# Designing an antibody Fv against a DUF1877 family protein

The surface this antibody covers on its target, a DUF1877 family protein from Actinomycetes, is built largely from loops, with short stretches of strand and helix. It includes a mostly nonpolar patch and a tyrosine-bearing loop beside two glutamates. All structures and binding outcomes described here are computed, and none comes from an experiment.

Target sequence: MGIYYDYFSAPDDQAAASAFAEGPDDAGFDTVCVKTIDPAVLLGQAVGLLICEPVSRVTGHPRFVHLVTSSEAESTWIVTLPDEVRDAMADAPCERLAEISIPWSQAEEFYGCADPGDLADFLNELAALARRARSHDHGLYCHMVL

Starting design: VH: QVQLQESGPGLVKPSETLSLTCTVSGFSVSNHHWHWVRQAPGKGLEWLGVISYLAKTYYNTPFTSRLTISVDTSKNQFSLKLSSVTAADTAVYYCARDDGRVLDHWGQGTLVTVSS VL: EIVLTQSPDFQSVTPKEKVTITCRASQSVFYLLHWYQQKPDQSPKLLIKHAKVLASGIPSRFSGSGSGTDFTLTINSLEAEDAATYYCQQSFQGLRTFGQGTKLEIK

Co-folded model of the target and the binder:
């Protein structure tokens, strides 16, 4: 079944942290939920393909998967994504997202179990979230219960 | 409750093929990824490889030429074959379930000795 | 390949002490670092997943912390049954690696 990941937008880290207890969707944040698409392992690969950069450049960004701290964060994580990732996703045409989903689906970390069409659907949803986030000057975050 | 049980010969001659089977109960082998890990006597854990629920395999680099992992969904089992064994392959072999990228259930282990 | 280096390799410990074991990764694995406990003559057992989350049934004296390259497993009041070898493992890459292990023995 895999872990669910909630990608969401928030005005800042403090606002994002209010989602620890209920999760971002129940707390009223604009949210895209997906199974098994982990921000650290998998999303960086897609971004690297999108912007034609090595994955190490993407994952080396100080805001890439930066931990948002909370006094109640025992079994949950909220992490940031860089504004540069938000902007690259927001600017990506749907044709480009479909195009990169093919090589992305072949990453070892999927163990051959990823469907490129499902990945493209997720990237289109994330791109839409990114466009809405940028229009409100919000950052992107991911909430996960691990 | 998920249970894993390794089975196979405990003694294998050098240059022959080590063959083990992991029988899965309490869960379908088709719903997770499955790993093999070994431990030489007095040594640490060494990851060997994984088979996905779509039967795709990935092996640790030193084993790519000798290791085959396979799955039999009709018997709810997955298996390991390691060819051309030497004394260095003497170890306890464990099968394990992958859930959420974590090895959350392990078999009891089976010792395989490679000896003339 | 991501190398995980544990410290110490071995520690002789007294019951009720606080014990700390570290794992350092050769590159960032973010939160994708897990701890396993292996008692003598037993299979490894999942102890902590994703750096800080206790696995089901694990006593609260165990805790984990860290992210990125530096991780810590803590036993806050050691019990005799905690004499075991502890391994970290990363799952950031599809090709998994374990640390070399840390053996705890009771004095």
């Amino acid at each position: 079944m895999g872990i669910y990941y909630d990608y969401f937008s928030a005005p800042d880290d403090q606002a994002a942290a209010s989602a620890f207890a209920e999760g971002p969707d129940d707390a009223g944040f604009d949210t895209v939920c997906v199974k098994t698409i982990d921000p650290a392992v998998l999303l960086g690969q897609a971004v690297g393909l999108l912007i034609c950069e090595p994955v190490s450049r993407v994952t080396g960004h100080p805001r890439f998967v930066h931990l948002v701290t909370s006094s109640e964060a025992e079994s949950t994580w909220i992490v940031t994504l860089p504004d540069e990732v938000r902007d690259a996703m927001a600017d990506a045409p749907c044709e480009r997202l479909a195009e990169i989903s093919i090589p992305w689906s072949q990453a070892e970390e999927f163990y051959g179990c990823a469907d490129p069409g499902d990945l493209a659907d997720f990237l289109n949803e994330l791109a839409a979230l990114a466009r809405r986030a940028r229009s409100h000057d919000h950052g992107l975050y991911c909430h996960m219960v691990l | 409750q998920v249970q894993l049980q390794e089975s196979g010969p405990g003694l294998v001659k050098p240059s022959e093929t080590l063959s083990l089977t992991c029988t899965v109960s309490g869960f379908s082998v088709s719903n997770h990824h499955w790993h093999w890990v070994r431990q030489a006597p007095g040594k640490g854990l060494e990851w060997l490889g994984v088979i996905s629920y779509l039967a795709k395999t990935y092996y640790n680099t030193p084993f790519t030429s000798r290791l085959t992992i396979s799955v039999d969904t009709s018997k709810n089992q997955f298996s390991l074959k390691l060819s051309s064994v030497t004394a260095a392959d003497t170890a306890v072999y464990y099968c394990a379930r992958d859930d959420g990228r974590v090895l959350d259930h392990w078999g009891q282990g089976t010792l395989v000795t490679v000896s003339s | 390949e991501i190398v995980l280096t544990q410290s110490p390799d071995f520690q002789s410990v007294t019951p009720k002490e606080k014990v700390t074991i570290t794992c350092r990764a050769s590159q960032s694995v973010f939160y994708l670092l897990h701890w396993y406990q292996q008692k003598p003559d037993q299979s490894p057992k999942l102890l902590i997943k994703h750096a800080k989350v206790l696995a089901s049934g694990i006593p609260s004296r165990f805790s984990g912390s860290g992210s990125g390259t530096d991780f810590t497993l803590t036993i806050n009041s050691l019990e005799a049954e905690d004499a075991a070898t502890y391994y970290c493992q990363q799952s950031f890459q599809g090709l998994r690696t374990f640390g070399q292990g840390t053996k705890l023995e009771i004095k």

Numbering runs sequentially along each chain, not by an antibody scheme. Each candidate is made from, and compared with, the parent, meaning the best design so far.

1. What does heavy-chain Asn31Glu do in CDR-H1? Result: it scores above the parent and is carried forward. Both side chains only graze target Met1. The mutation adds a negative charge at the edge of the interface, but the contacts do not explain the gain.

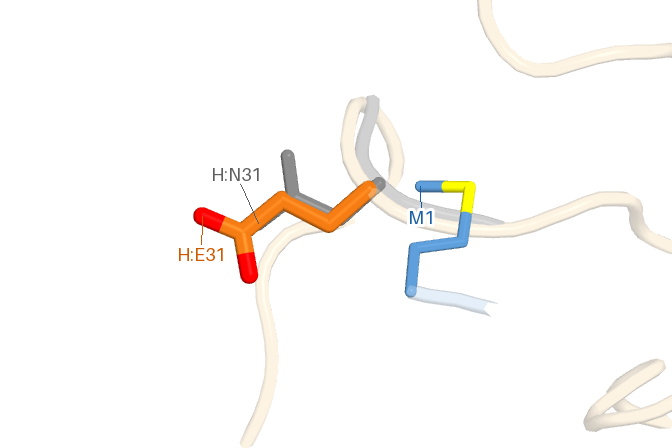
Heavy-chain Asn31Glu is shown with target Met1, the old side chain in gray, the new one in orange and the target in blue. In every panel, a dashed line is a polar contact in that particular model; only those that persist from model to model count as bonds in the text.

2. How does heavy-chain Arg101Lys fare in CDR-H3? Result: it scores far below the parent. Arginine rests against target Val41, whereas lysine only brushes target Glu109, and light-chain Tyr31 loses its contacts with target Asp38 and Ala40. Since the charge is unchanged, arginine's length and flat guanidinium group probably matter.

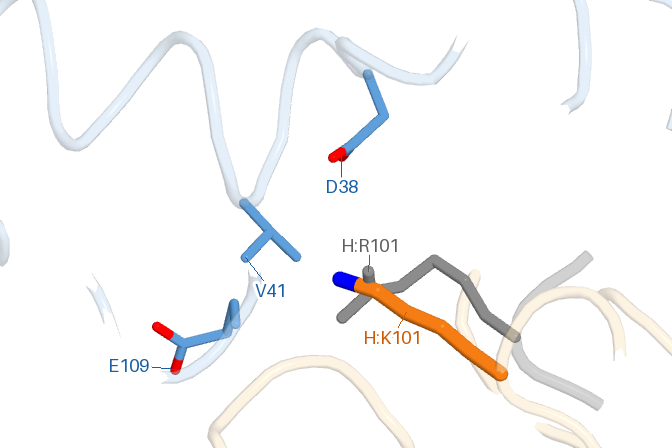
Heavy-chain Arg101Lys is shown with target Asp38, Val41 and Glu109.

3. What happens with heavy-chain Arg101Ser/light-chain Phe92Gln, in CDR-H3 and CDR-L3? Result: the pair is predicted to be very harmful. Serine makes no lasting contact with the target, and glutamine keeps target Val41 but gives up Ala40. Both mutations thin the packing on the same loop, so neither can be blamed alone.

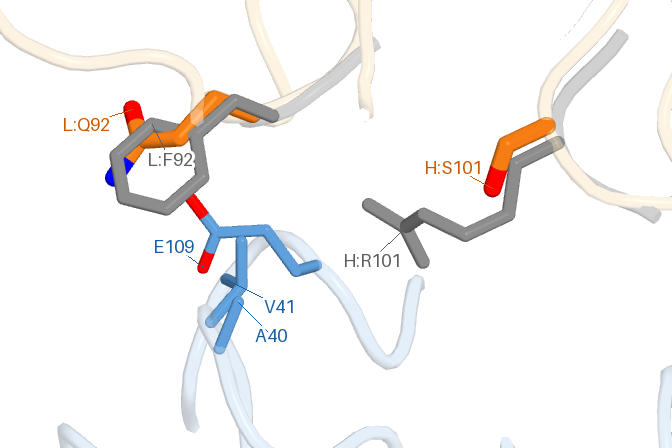
Heavy-chain Arg101Ser/light-chain Phe92Gln is shown with target Ala40, Val41 and Glu109.

4. What follows from light-chain Arg96Tyr in CDR-L3? Result: it is predicted to be helpful and joins the parent. Arginine hydrogen-bonds to target Tyr111, which the new tyrosine hardly reaches. Meanwhile, heavy-chain Arg101 gains a hydrogen bond to the backbone of target Glu109. The benefit may be indirect, with one fewer positive charge letting Arg101 settle.

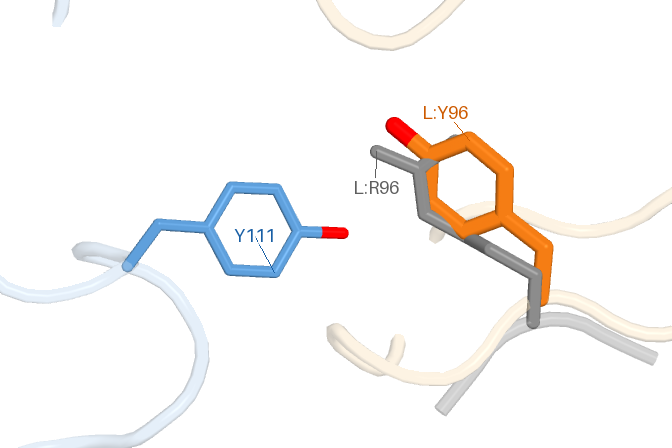
Light-chain Arg96Tyr is shown with target Tyr111.

5. Where does light-chain Tyr31Leu, in CDR-L1, rank? Result: it scores far below the parent. Tyrosine hydrogen-bonds to target Asp38 and lies against Asp38, Ala40, Val65, Trp77 and Met144. Leucine keeps only Trp77. Although hydrophobic, it seems too short to span this patch, and it has no hydroxyl for the acidic rim.

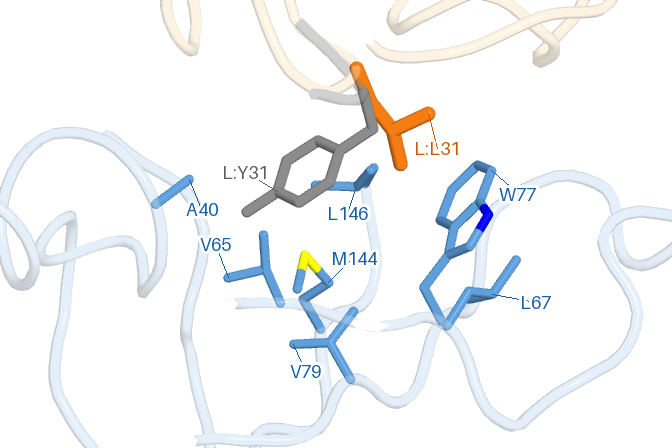
Light-chain Tyr31Leu is shown with target residues including Ala40, Val65, Trp77 and Met144.

6. What comes of heavy-chain His33Phe/light-chain Lys52Arg, in CDR-H1 and CDR-L2? Result: together they are predicted to be very harmful. Phenylalanine keeps target Tyr111 and adds Cys113, while arginine moves a backbone hydrogen bond from target Thr76 to Ser71. Heavy-chain Tyr58 and Arg101 lose their hydrogen bonds to the target backbone, which may outweigh the new packing. Neither mutation is tested alone.

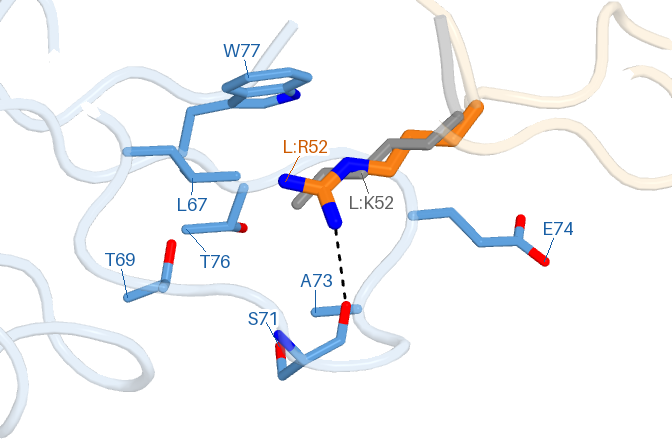
Light-chain Lys52Arg is shown with target residues including Ser71, Thr76 and Trp77.

7. How does light-chain Gly94Asn affect CDR-L3? Result: the candidate scores far below the parent. Glycine hydrogen-bonds through its backbone to target Glu109 and Tyr111. Asparagine adds packing and bonds to target Tyr111 and the Glu108 backbone, but the Glu109 bond disappears, as do the hydrogen bonds of heavy-chain Tyr58 and Arg101. The larger side chain probably disturbs a close fit between loops.

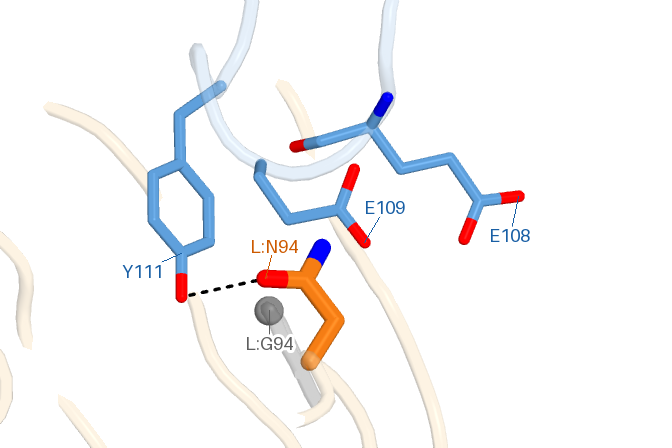
Light-chain Gly94Asn is shown with target Glu108, Glu109 and Tyr111.

8. What is the effect of light-chain Phe92Ala? Result: it is predicted to be harmful. The ring covers target Ala40 and Val41, while alanine only skims Val41 and Glu109. Heavy-chain Arg101 also leaves target Val41, suggesting that bulk here supports the surrounding contacts.

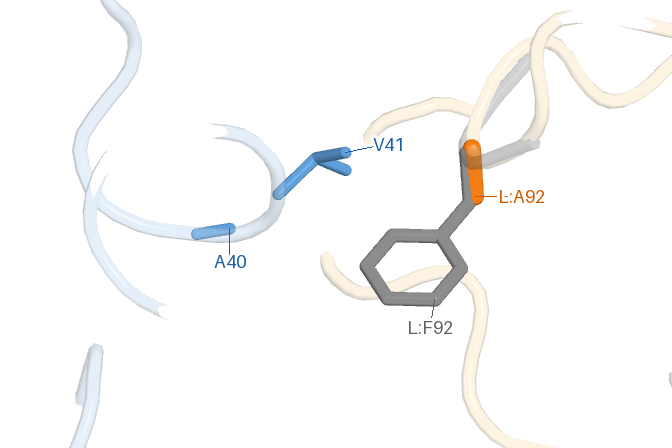
Light-chain Phe92Ala is shown with target Ala40 and Val41.

9. How does light-chain Phe30Trp fare in CDR-L1? Result: it scores far below the parent. Tryptophan retains target Thr59 and Phe64 but loses Ala40 and Val65, and heavy-chain Arg101 parts from target Val41 and Glu109. The double ring may be too wide to sit where phenylalanine does.

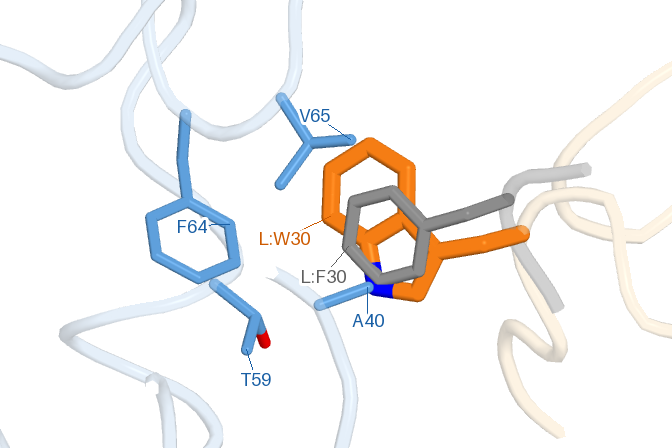
Light-chain Phe30Trp is shown with target Ala40, Thr59, Phe64 and Val65.

10. What does heavy-chain Leu54Phe/Tyr58Arg do in CDR-H2? Result: it is predicted to be very harmful. In the parent, leucine touches target Cys113, while tyrosine lies against target Glu108 and Tyr111 and hydrogen-bonds to the Gly112 backbone. The candidate cannot be placed reliably on the target, so its contacts offer no explanation.

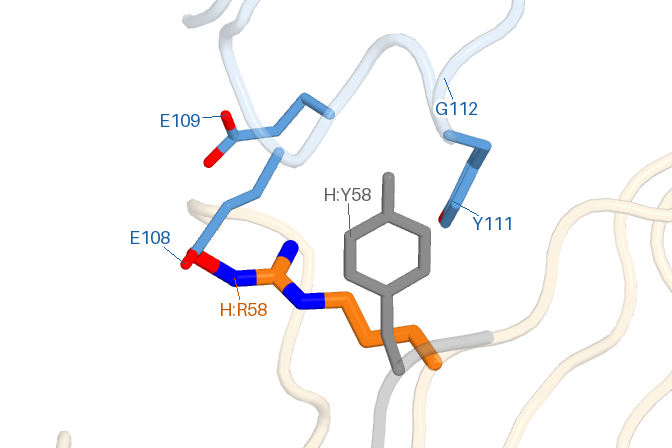
Heavy-chain Tyr58Arg is shown with target Glu108, Glu109, Tyr111 and Gly112.

11. What about heavy-chain Tyr58Leu/light-chain Phe92Lys? Result: it scores about level with the parent, which stays. Leucine keeps target Glu108 and Tyr111 without the Gly112 bond. Lysine loses target Ala40 but holds Val41, its long stem perhaps standing in for the ring. Light-chain Tyr31 loses its hydrogen bond to target Asp38 here too, so that loss alone is unlikely to explain the earlier drops.

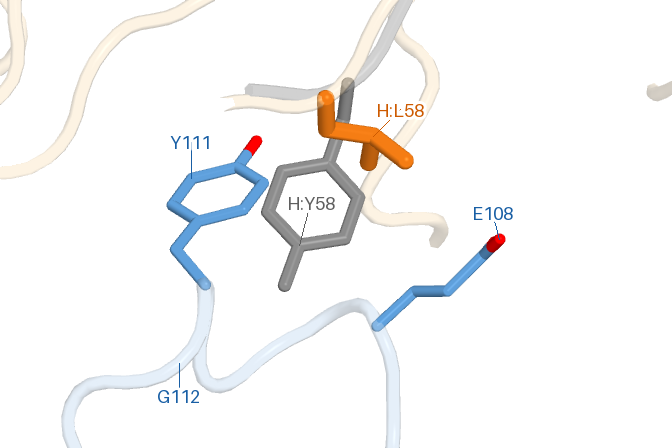
Heavy-chain Tyr58Leu is shown with target Glu108, Tyr111 and Gly112.

12. Where does light-chain Ser91Met, in CDR-L3, rank? Result: it scores far below the parent. Serine only grazes target Val41, and methionine adds just a faint touch on target Tyr111. Light-chain Tyr96 gains a hydrogen bond to that tyrosine, but light-chain Gly94 loses its own. The extra bulk may distort the loop.

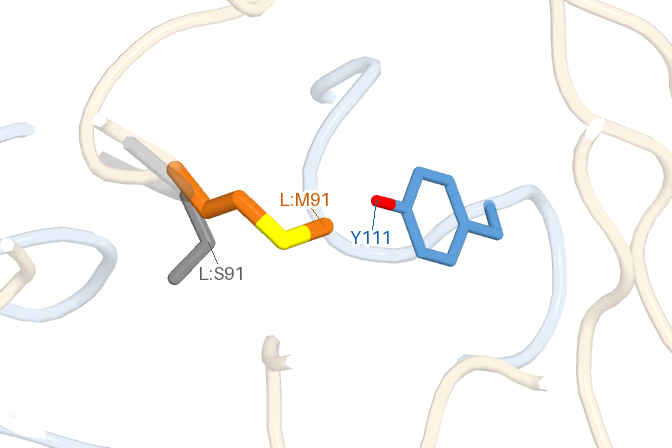
Light-chain Ser91Met is shown with target Tyr111.

13. What happens with light-chain Val53Ile/Gly94Ala? Result: the pair is predicted to be harmless but no better, and is not kept. In CDR-L2, isoleucine meets target Ser75 and Leu146 just as valine does. Alanine preserves glycine's backbone hydrogen bonds and adds packing against target Glu108, Glu109 and Tyr111, while light-chain Leu95 loses target Glu108. A methyl group apparently fits where asparagine does not.

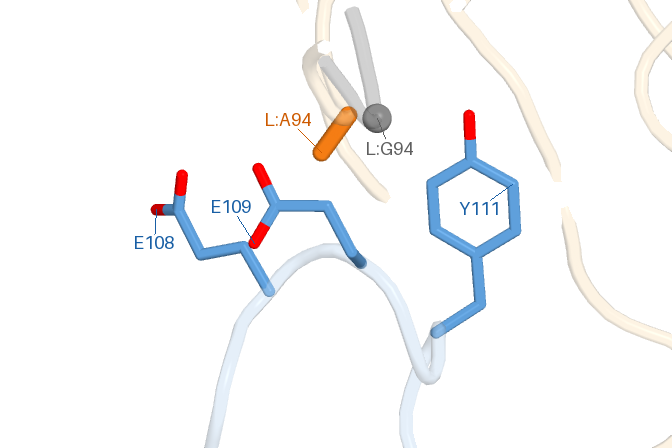
Light-chain Gly94Ala is shown with target Glu108, Glu109 and Tyr111.

14. How does heavy-chain Tyr58Phe compare? Result: it scores about the same, leaving the parent unchanged. Removing the hydroxyl removes the hydrogen bond to the target Gly112 backbone, but the ring still covers target Glu108 and Tyr111. As with leucine, packing seems to count for more than this bond.

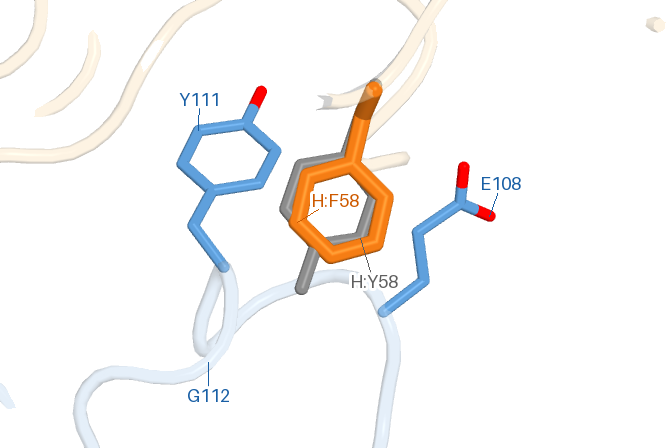
Heavy-chain Tyr58Phe is shown with target Glu108, Tyr111 and Gly112.

15. What is the effect of light-chain Tyr96Trp? Result: it is predicted to be very harmful. Either ring makes only slight contact with target Tyr111, yet with tryptophan, heavy-chain Tyr58, heavy-chain Arg101 and light-chain Gly94 each lose a hydrogen bond to that stretch of the target. Crowding of these neighbours is a plausible cause.

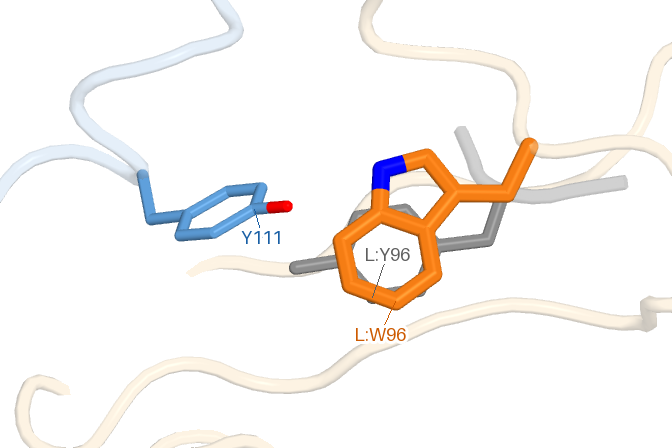
Light-chain Tyr96Trp is shown with target Tyr111.

16. What comes of heavy-chain Val50Ile/light-chain Gly94Ala, in CDR-H2 and CDR-L3? Result: it scores above the parent and replaces it. Isoleucine, like valine, sits against target Tyr111, and alanine again adds packing while keeping the backbone bonds. Heavy-chain Asp99 gains a hydrogen bond to the backbone of target Gly2. The added methyl groups may enclose target Tyr111 more snugly, though neither mutation is tested alone.

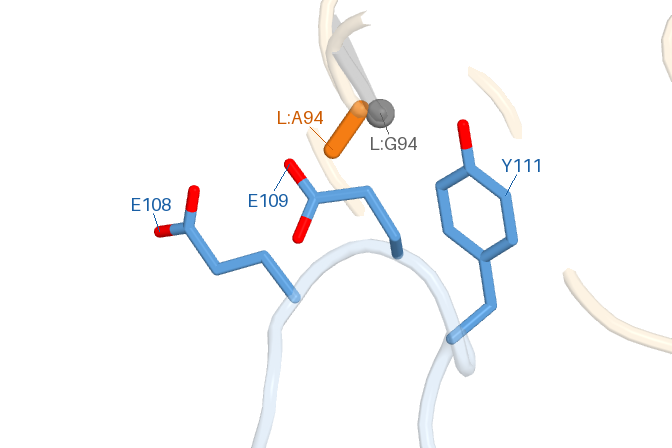
Light-chain Gly94Ala is shown with target Glu108, Glu109 and Tyr111.

The best design is candidate 16, which scores far above the start and has a confidently predicted interface. It carries heavy-chain Asn31Glu/Val50Ile and light-chain Gly94Ala/Arg96Tyr.

Final design: VH: QVQLQESGPGLVKPSETLSLTCTVSGFSVSEHHWHWVRQAPGKGLEWLGIISYLAKTYYNTPFTSRLTISVDTSKNQFSLKLSSVTAADTAVYYCARDDGRVLDHWGQGTLVTVSS VL: EIVLTQSPDFQSVTPKEKVTITCRASQSVFYLLHWYQQKPDQSPKLLIKHAKVLASGIPSRFSGSGSGTDFTLTINSLEAEDAATYYCQQSFQALYTFGQGTKLEIK

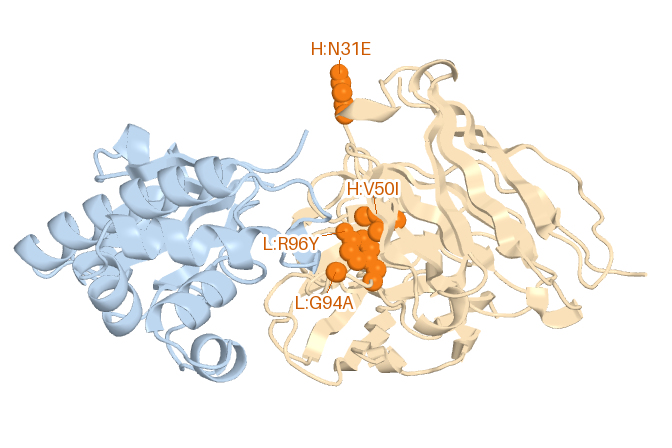
The whole final complex is shown with the target in pale blue, the binder in pale orange and the side chains that differ from the start as orange spheres.

On the target's nonpolar patch around Ala40, Val65 and Trp77, the predictions favor light-chain Phe30 and Tyr31. At target Val41, they favor arginine at heavy-chain 101 and a side chain long enough to pack at light-chain 92, such as phenylalanine.

Around target Tyr111, they favor a close fit: glycine or alanine at light-chain 94, best as alanine paired with heavy-chain Ile50, along with serine at light-chain 91 and tyrosine at light-chain 96. Heavy-chain 58 appears to need a nonpolar face, with the hydroxyl optional. At the edge, glutamate is preferred to asparagine at heavy-chain 31.

The changes to avoid are shrinking the packing residues, as with leucine at light-chain 31, alanine at light-chain 92 or lysine at heavy-chain 101, and adding too much bulk, as with tryptophan at light-chain 30 or 96, methionine at light-chain 91 or asparagine at light-chain 94.